Student: The target is a beta-lactamase domain-containing protein from Clostridia: MIIETLRLGSYGANCYLVGSEKSKDIMIIDPGAESSKVKNIIQKKSYNPKFILLTHGHGDHIGGVKDLKKEYNIPVYIHKKDSNMLKDEKLNFTKMMFKNGVSLNADKFLEDGATITLDNMKFEVIHTPGHTPGGICLKHKDVVFTGDTLFKGSIGRTDLPGGSYDQIIKSIKEKLMTLDDNTVVYPGHEGKSTIKQERENNPFIK

The starting minibinder is: QLARALRRLPNLRQGAEHYHRNGEDVPEELLGRVRATVAEFREENPDPADAADVALIEETGRRVEAVIRAQ

Folding the sequences together gives this model.
């Protein structure tokens, strides 16, 4: 399985290129900025981008979407509960983050328990509200992409519009802490960890 | 670096309040993380031009520590 990690933009959001070694088919998770860096890796590695998947609608995760969508003529996926945020440059904070705000429409809405197929790989969508109303995690075997729900030793902030601390804790405890110990956590910011490390050491979920 | 501090400190306050509302002891690690966040920000922003931001983060940290200790 391909997993390329790109730390992008002033906010240090992680973009992931995820896919099949055999076909070089990939999805682009959270291309938050610096679309030229994303395009350079895709070209160098001869990857075939198939779609863009957004873990949530905040501006530091969406800033490169328009350019990459146009470049590769690929669809954009997000959970329905973040679709209004994606459309509104004030709600997604891009008006404050970039010289020009970003407003865009998703092509497909993700739902809890849905399966996304990429080549012969199957990824499970897990709806994990709390950081945003439509925040999701994406799971395949022993890896989970957690966006801004779970970080190494921390959690996503919940004090922005649509956030809820009780929801994010419930999401993490009920949907992520039940995953296998060896599951590798790929967060929206900073470094990776494991479900075991977070279950044992994360002070927000004890 | 300001964005990171402003991401972490509100979470630490909300975490302490959550444990208190549930009748649970606040983990000591939360206080240590407040201090580490403030110290890291000060270290990364030594320029006198950043003094107002440093003062803001230091004051925010002191207020979060007060919430944690009041539990």

Tutor: All structures and binding effects here are computed, not measured, and may be mistaken.

Student: What happens with p.Arg8Gln and p.Glu29Gln together?

Tutor: The design ranks about level with the start, which remains the incumbent. In the binder's first helix, position 8 gives up its salt bridge to target Glu190. In the second, position 29 trades packing against target Pro203 for a hydrogen bond to the Asn201 backbone. The salt bridge may be dispensable, or the changes may cancel.

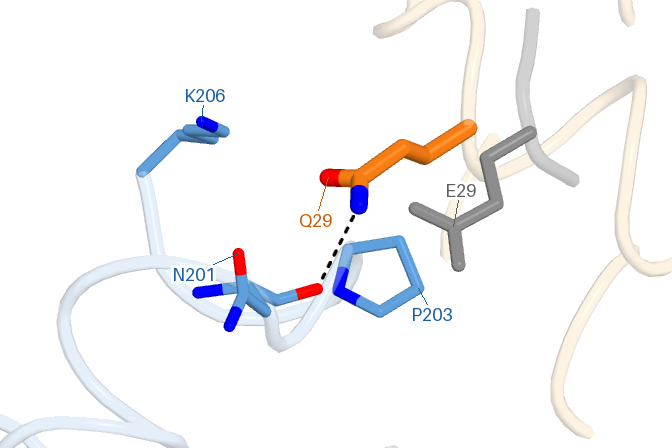
Binder mutation p.Glu29Gln, with the old side chain gray, the new one orange, and target Asn201, Pro203 and Lys206 blue. Only one of the repeated predictions is pictured each time, with dashes for its possible hydrogen bonds; the description keeps to bonds found in a majority of the models.

Student: And p.Asn11Arg with p.Tyr19Glu?

Tutor: They are predicted to weaken binding greatly. In the first helix, Asn11 hydrogen-bonds to the backbone of target Ile155 and Gly156, and Tyr19 to that of Pro203 and Lys206. The variant has no reliable placement. A long, positive arginine may fit poorly beside target Arg157, but either mutation could be responsible.

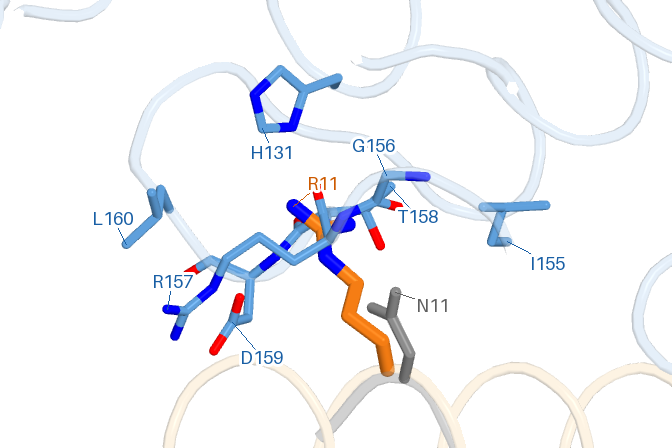
Mutation p.Asn11Arg, overlaid on the earlier pose, near target Ile155, Gly156 and Arg157.

Student: What about p.Leu12His alone?

Tutor: It ranks lower. Binder Leu12 rests against target Phe204, whereas with histidine the model cannot settle on a pose. A polar ring is probably a poor substitute for leucine at this oily spot.

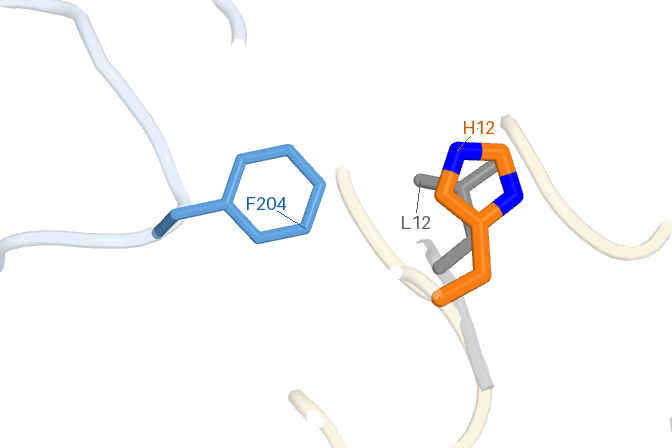
Mutation p.Leu12His beside target Phe204.

Student: How does p.Gln14His do?

Tutor: It underperforms badly in silico. Binder Gln14 hydrogen-bonds to target Thr158 and lies against Tyr165; the histidine variant's placement is uncertain. Histidine can also hydrogen-bond, but its stiffer ring may lack the reach and angle of glutamine's amide.

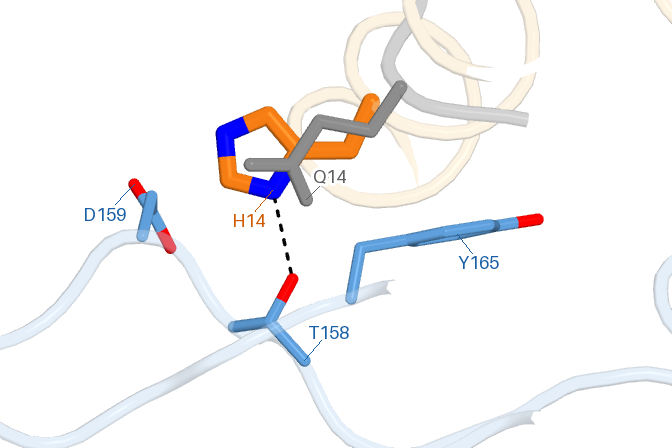
Mutation p.Gln14His with target Thr158, Asp159 and Tyr165.

Student: What does p.Asn11Ile do?

Tutor: It is predicted to strengthen binding greatly, and becomes the incumbent. Asparagine's backbone hydrogen bonds give way to packing on target Ile155 and Gly156, while contact with Arg157 and Phe204 persists. Binder Pro10 and Gln14 now also lean on Arg157, although His18 and Arg21 lose their polar links to target Asp166. I infer that filling this site with a nonpolar side chain is worth more than those bonds.

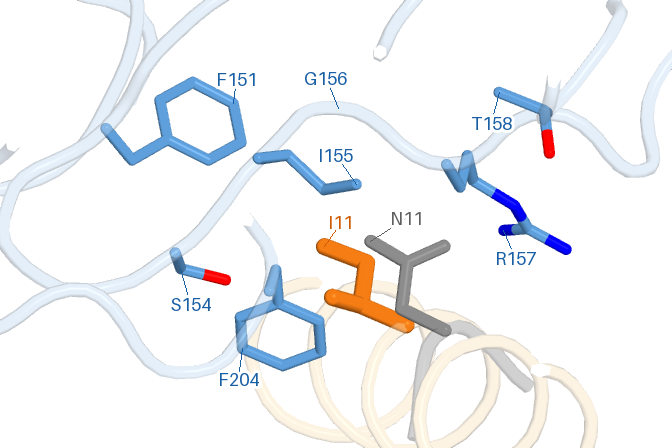
Mutation p.Asn11Ile among target Ile155, Gly156, Arg157 and Phe204.

Student: Building on that, what of p.Leu12Tyr and p.Tyr19Ile?

Tutor: By the model, that design is less likely to bind. Binder Tyr12 packs on target Phe204, which Leu12 only grazes in the incumbent. Ile19, lacking a hydroxyl, loses the hydrogen bond to the target's Pro203 backbone. That loss may outweigh the added packing, or tyrosine may be too bulky at 12.

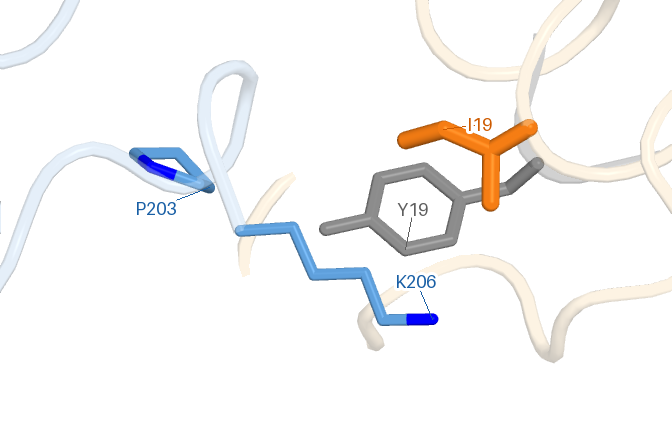
Mutation p.Tyr19Ile near target Pro203 and Lys206.

Student: And p.Glu28Pro with p.Arg33Gln, in the second helix?

Tutor: This pair outperforms the incumbent in silico and is carried forward. Binder position 28 makes no lasting target contact either way, and Gln33 keeps arginine's hydrogen bond to the target's Gly153 backbone. Elsewhere, binder Ile11 gains packing on Tyr165 and Leu12 on Phe204, while Gln14 shifts from Arg157 toward Asp159. Proline may steady the start of the helix, but neither mutation can be credited alone.

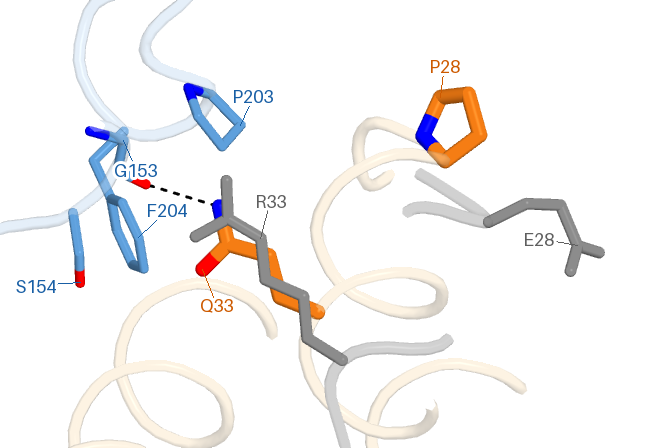
Mutations p.Arg33Gln and p.Glu28Pro, with target Gly153, Ser154, Pro203 and Phe204.

Student: How about p.Gln14Lys and p.Gly15Asp?

Tutor: They rank far lower, leaving no trustworthy pose. Binder Gln14 bonds to both the backbone and side chain of target Thr158, and lysine, which only donates hydrogen bonds, is unlikely to copy an amide. Binder Gly15 skims target Tyr165 and Phe204, so aspartate might push a charge against aromatic rings. Either could contribute.

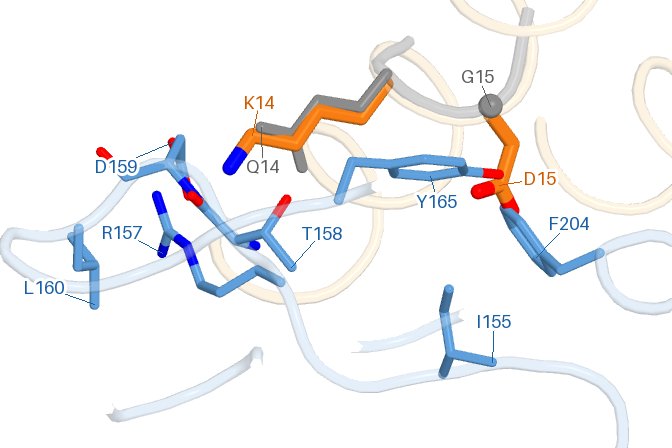
Mutations p.Gln14Lys and p.Gly15Asp, overlaid on the earlier pose, near target Thr158, Asp159, Tyr165 and Phe204.

Student: Does p.Gln1Asn matter?

Tutor: Predicted binding is essentially unchanged, so the incumbent stays. Glutamine at the binder's tip brushes target Ser10, and asparagine hydrogen-bonds to its backbone. A bond at a probably mobile chain end seems to add little.

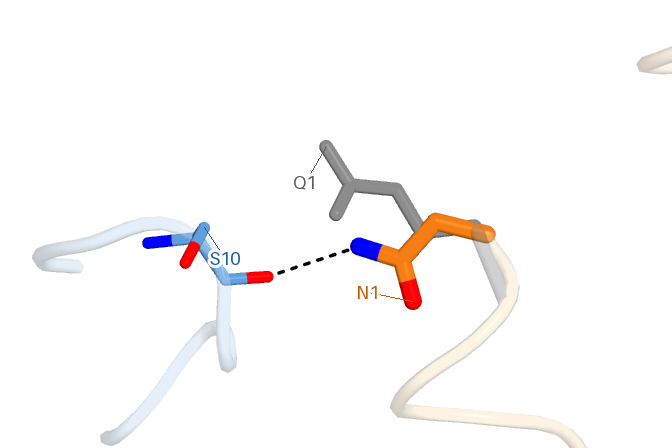
Mutation p.Gln1Asn beside target Ser10.

Student: What comes of p.Arg8His and p.Pro10Asn?

Tutor: The model finds this variant much less likely to bind. The incumbent's Arg8 pairs with target Glu190 and its Pro10 packs on Arg157; the variant cannot be placed with confidence. Since Gln8 was tolerated earlier, I suspect the loss of proline's packing and rigidity, though histidine could be a problem itself.

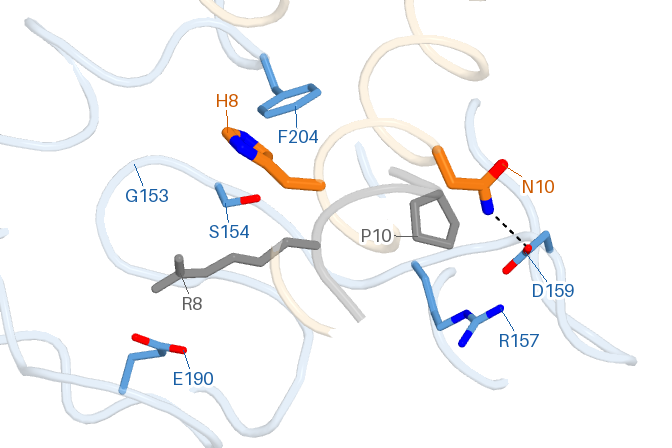
Mutations p.Arg8His and p.Pro10Asn, with target Ser154, Arg157, Asp159 and Glu190.

Student: And p.Leu6Tyr with p.Arg8Leu?

Tutor: They perform about as well as the incumbent in silico and are not kept. Binder position 6 bonds to target Arg157 through its backbone, which tyrosine preserves. Leu8 loses the salt bridge to Glu190 and just grazes Ser154, but binder Arg4 now pairs with Glu190, perhaps compensating.

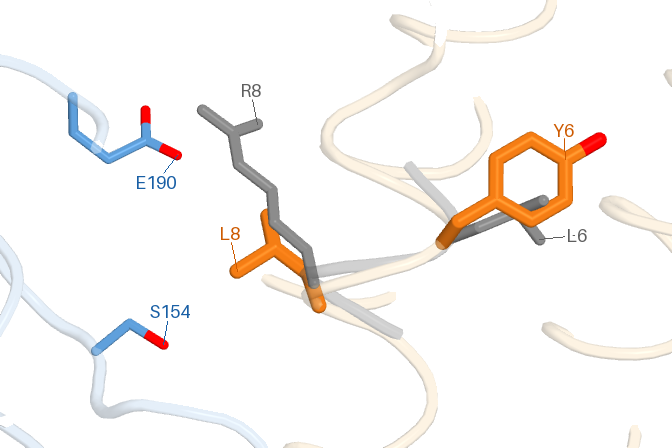
Mutations p.Leu6Tyr and p.Arg8Leu, with target Ser154 and Glu190.

Student: What about p.Pro27Arg and p.Leu30Arg?

Tutor: Predicted binding weakens sharply. Binder Pro27, in the loop between helices, lightly touches target Pro203 and Lys206, while Leu30 packs on Pro203 and Phe204. With arginines, no dependable pose emerges. Positive charge probably suits neither that nonpolar patch nor the neighboring lysine, and the binder's turn may suffer too.

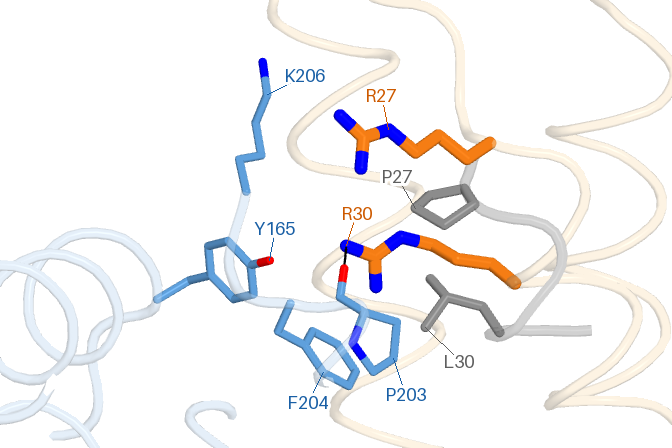
Mutations p.Leu30Arg and p.Pro27Arg near target Pro203, Phe204 and Lys206.

Student: How do p.Arg7Gln and p.Pro10Ser fare?

Tutor: They underperform in silico. Binder Arg7 hydrogen-bonds to target His189 and the Tyr11 backbone, and forms a salt bridge with Glu190; the shorter, neutral Gln7 only packs on Tyr11. Ser10 replaces proline's packing with hydrogen bonds to target Arg157 and Asp159, but binder Leu6 loses its bond to Arg157. The new bonds apparently do not cover the losses.

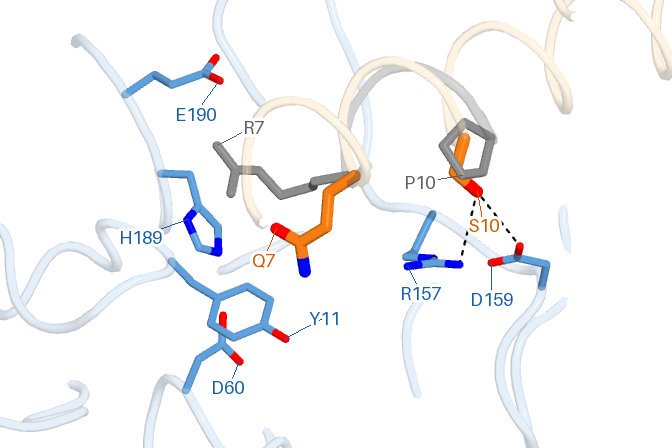
Mutations p.Arg7Gln and p.Pro10Ser, with target Tyr11, Arg157, Asp159, His189 and Glu190.

Student: And p.Leu12Ile with p.Asn22Gln?

Tutor: The pair ranks higher and becomes the incumbent. Binder Ile12 touches target Phe204 less than leucine did, position 22 has no steady target contact before or after, and Ile11 loses its packing on Tyr165. The contacts do not explain this gain, and the two mutations cannot be separated.

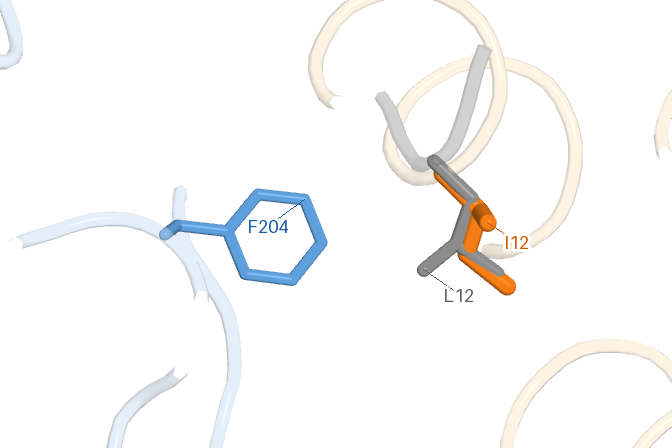
Mutation p.Leu12Ile beside target Phe204.

Student: What does p.Ile11Lys do?

Tutor: It ranks much lower. Binder Lys11 hydrogen-bonds to target Ser154 and the Ile155 backbone and still packs on Ile155 and Phe204, but loses isoleucine's packing on Gly156 and Arg157. Binder Arg7 also loses its salt bridge to Glu190. As with asparagine, hydrogen bonds here seem a poor exchange for a nonpolar fit, and burying a charge probably adds a cost.

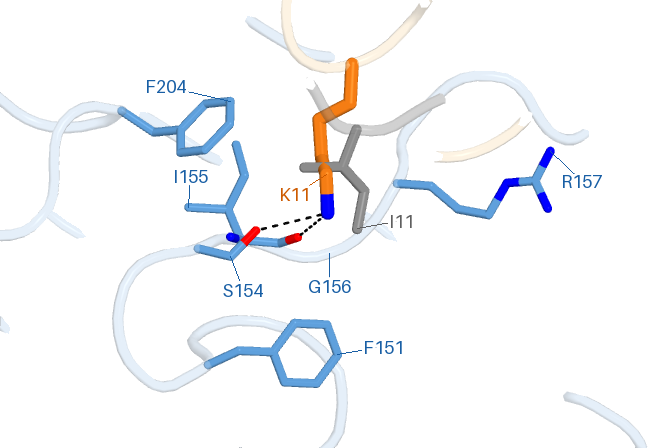
Mutation p.Ile11Lys among target Ser154, Ile155, Gly156, Arg157 and Phe204.

Student: Which design comes out best overall?

Tutor: The one carrying p.Asn11Ile, p.Leu12Ile, p.Asn22Gln, p.Glu28Pro and p.Arg33Gln. It ranks far above the start, with a confidently predicted interface.

Its sequence is: QLARALRRLPIIRQGAEHYHRQGEDVPPELLGQVRATVAEFREENPDPADAADVALIEETGRRVEAVIRAQ

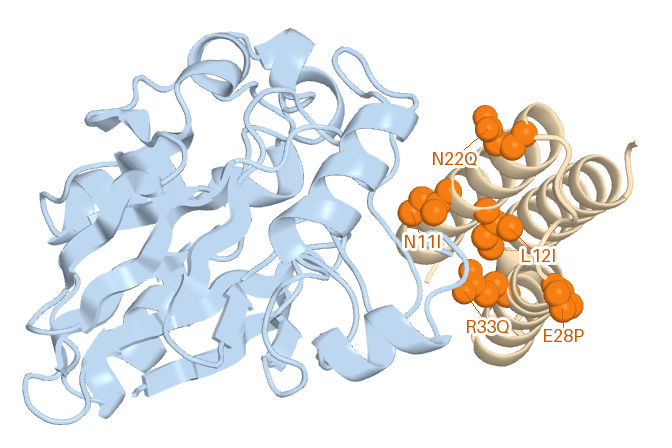
The whole final complex, with the target pale blue, the binder pale orange and side chains that differ from the start as orange spheres.

Student: So what does this target want from a binder?

Tutor: The predictions favor a first helix laid along the target loop from Ile155 to Thr158. The clearest preferences, from single mutations, are nonpolar isoleucine at binder position 11, against that loop and Phe204, and glutamine at 14, bonding to Thr158. Position 12 appears to suit a medium aliphatic side chain.

On evidence from paired mutations, they also favor keeping binder Arg7 at target His189 and Glu190, Pro10 on Arg157, Tyr19 at the Pro203 backbone, and Leu30 on Pro203 and Phe204. Gln33 suffices for the bond to target Gly153, and binder positions 1, 6, 8 and 29 tolerate some change.

They disfavor lysine at 11, histidine at 12 or 14 and, less certainly, new charges at 14, 15, 19, 27 or 30. Extra hydrogen bonds alone do not reliably improve predicted binding, especially when they cost nonpolar packing.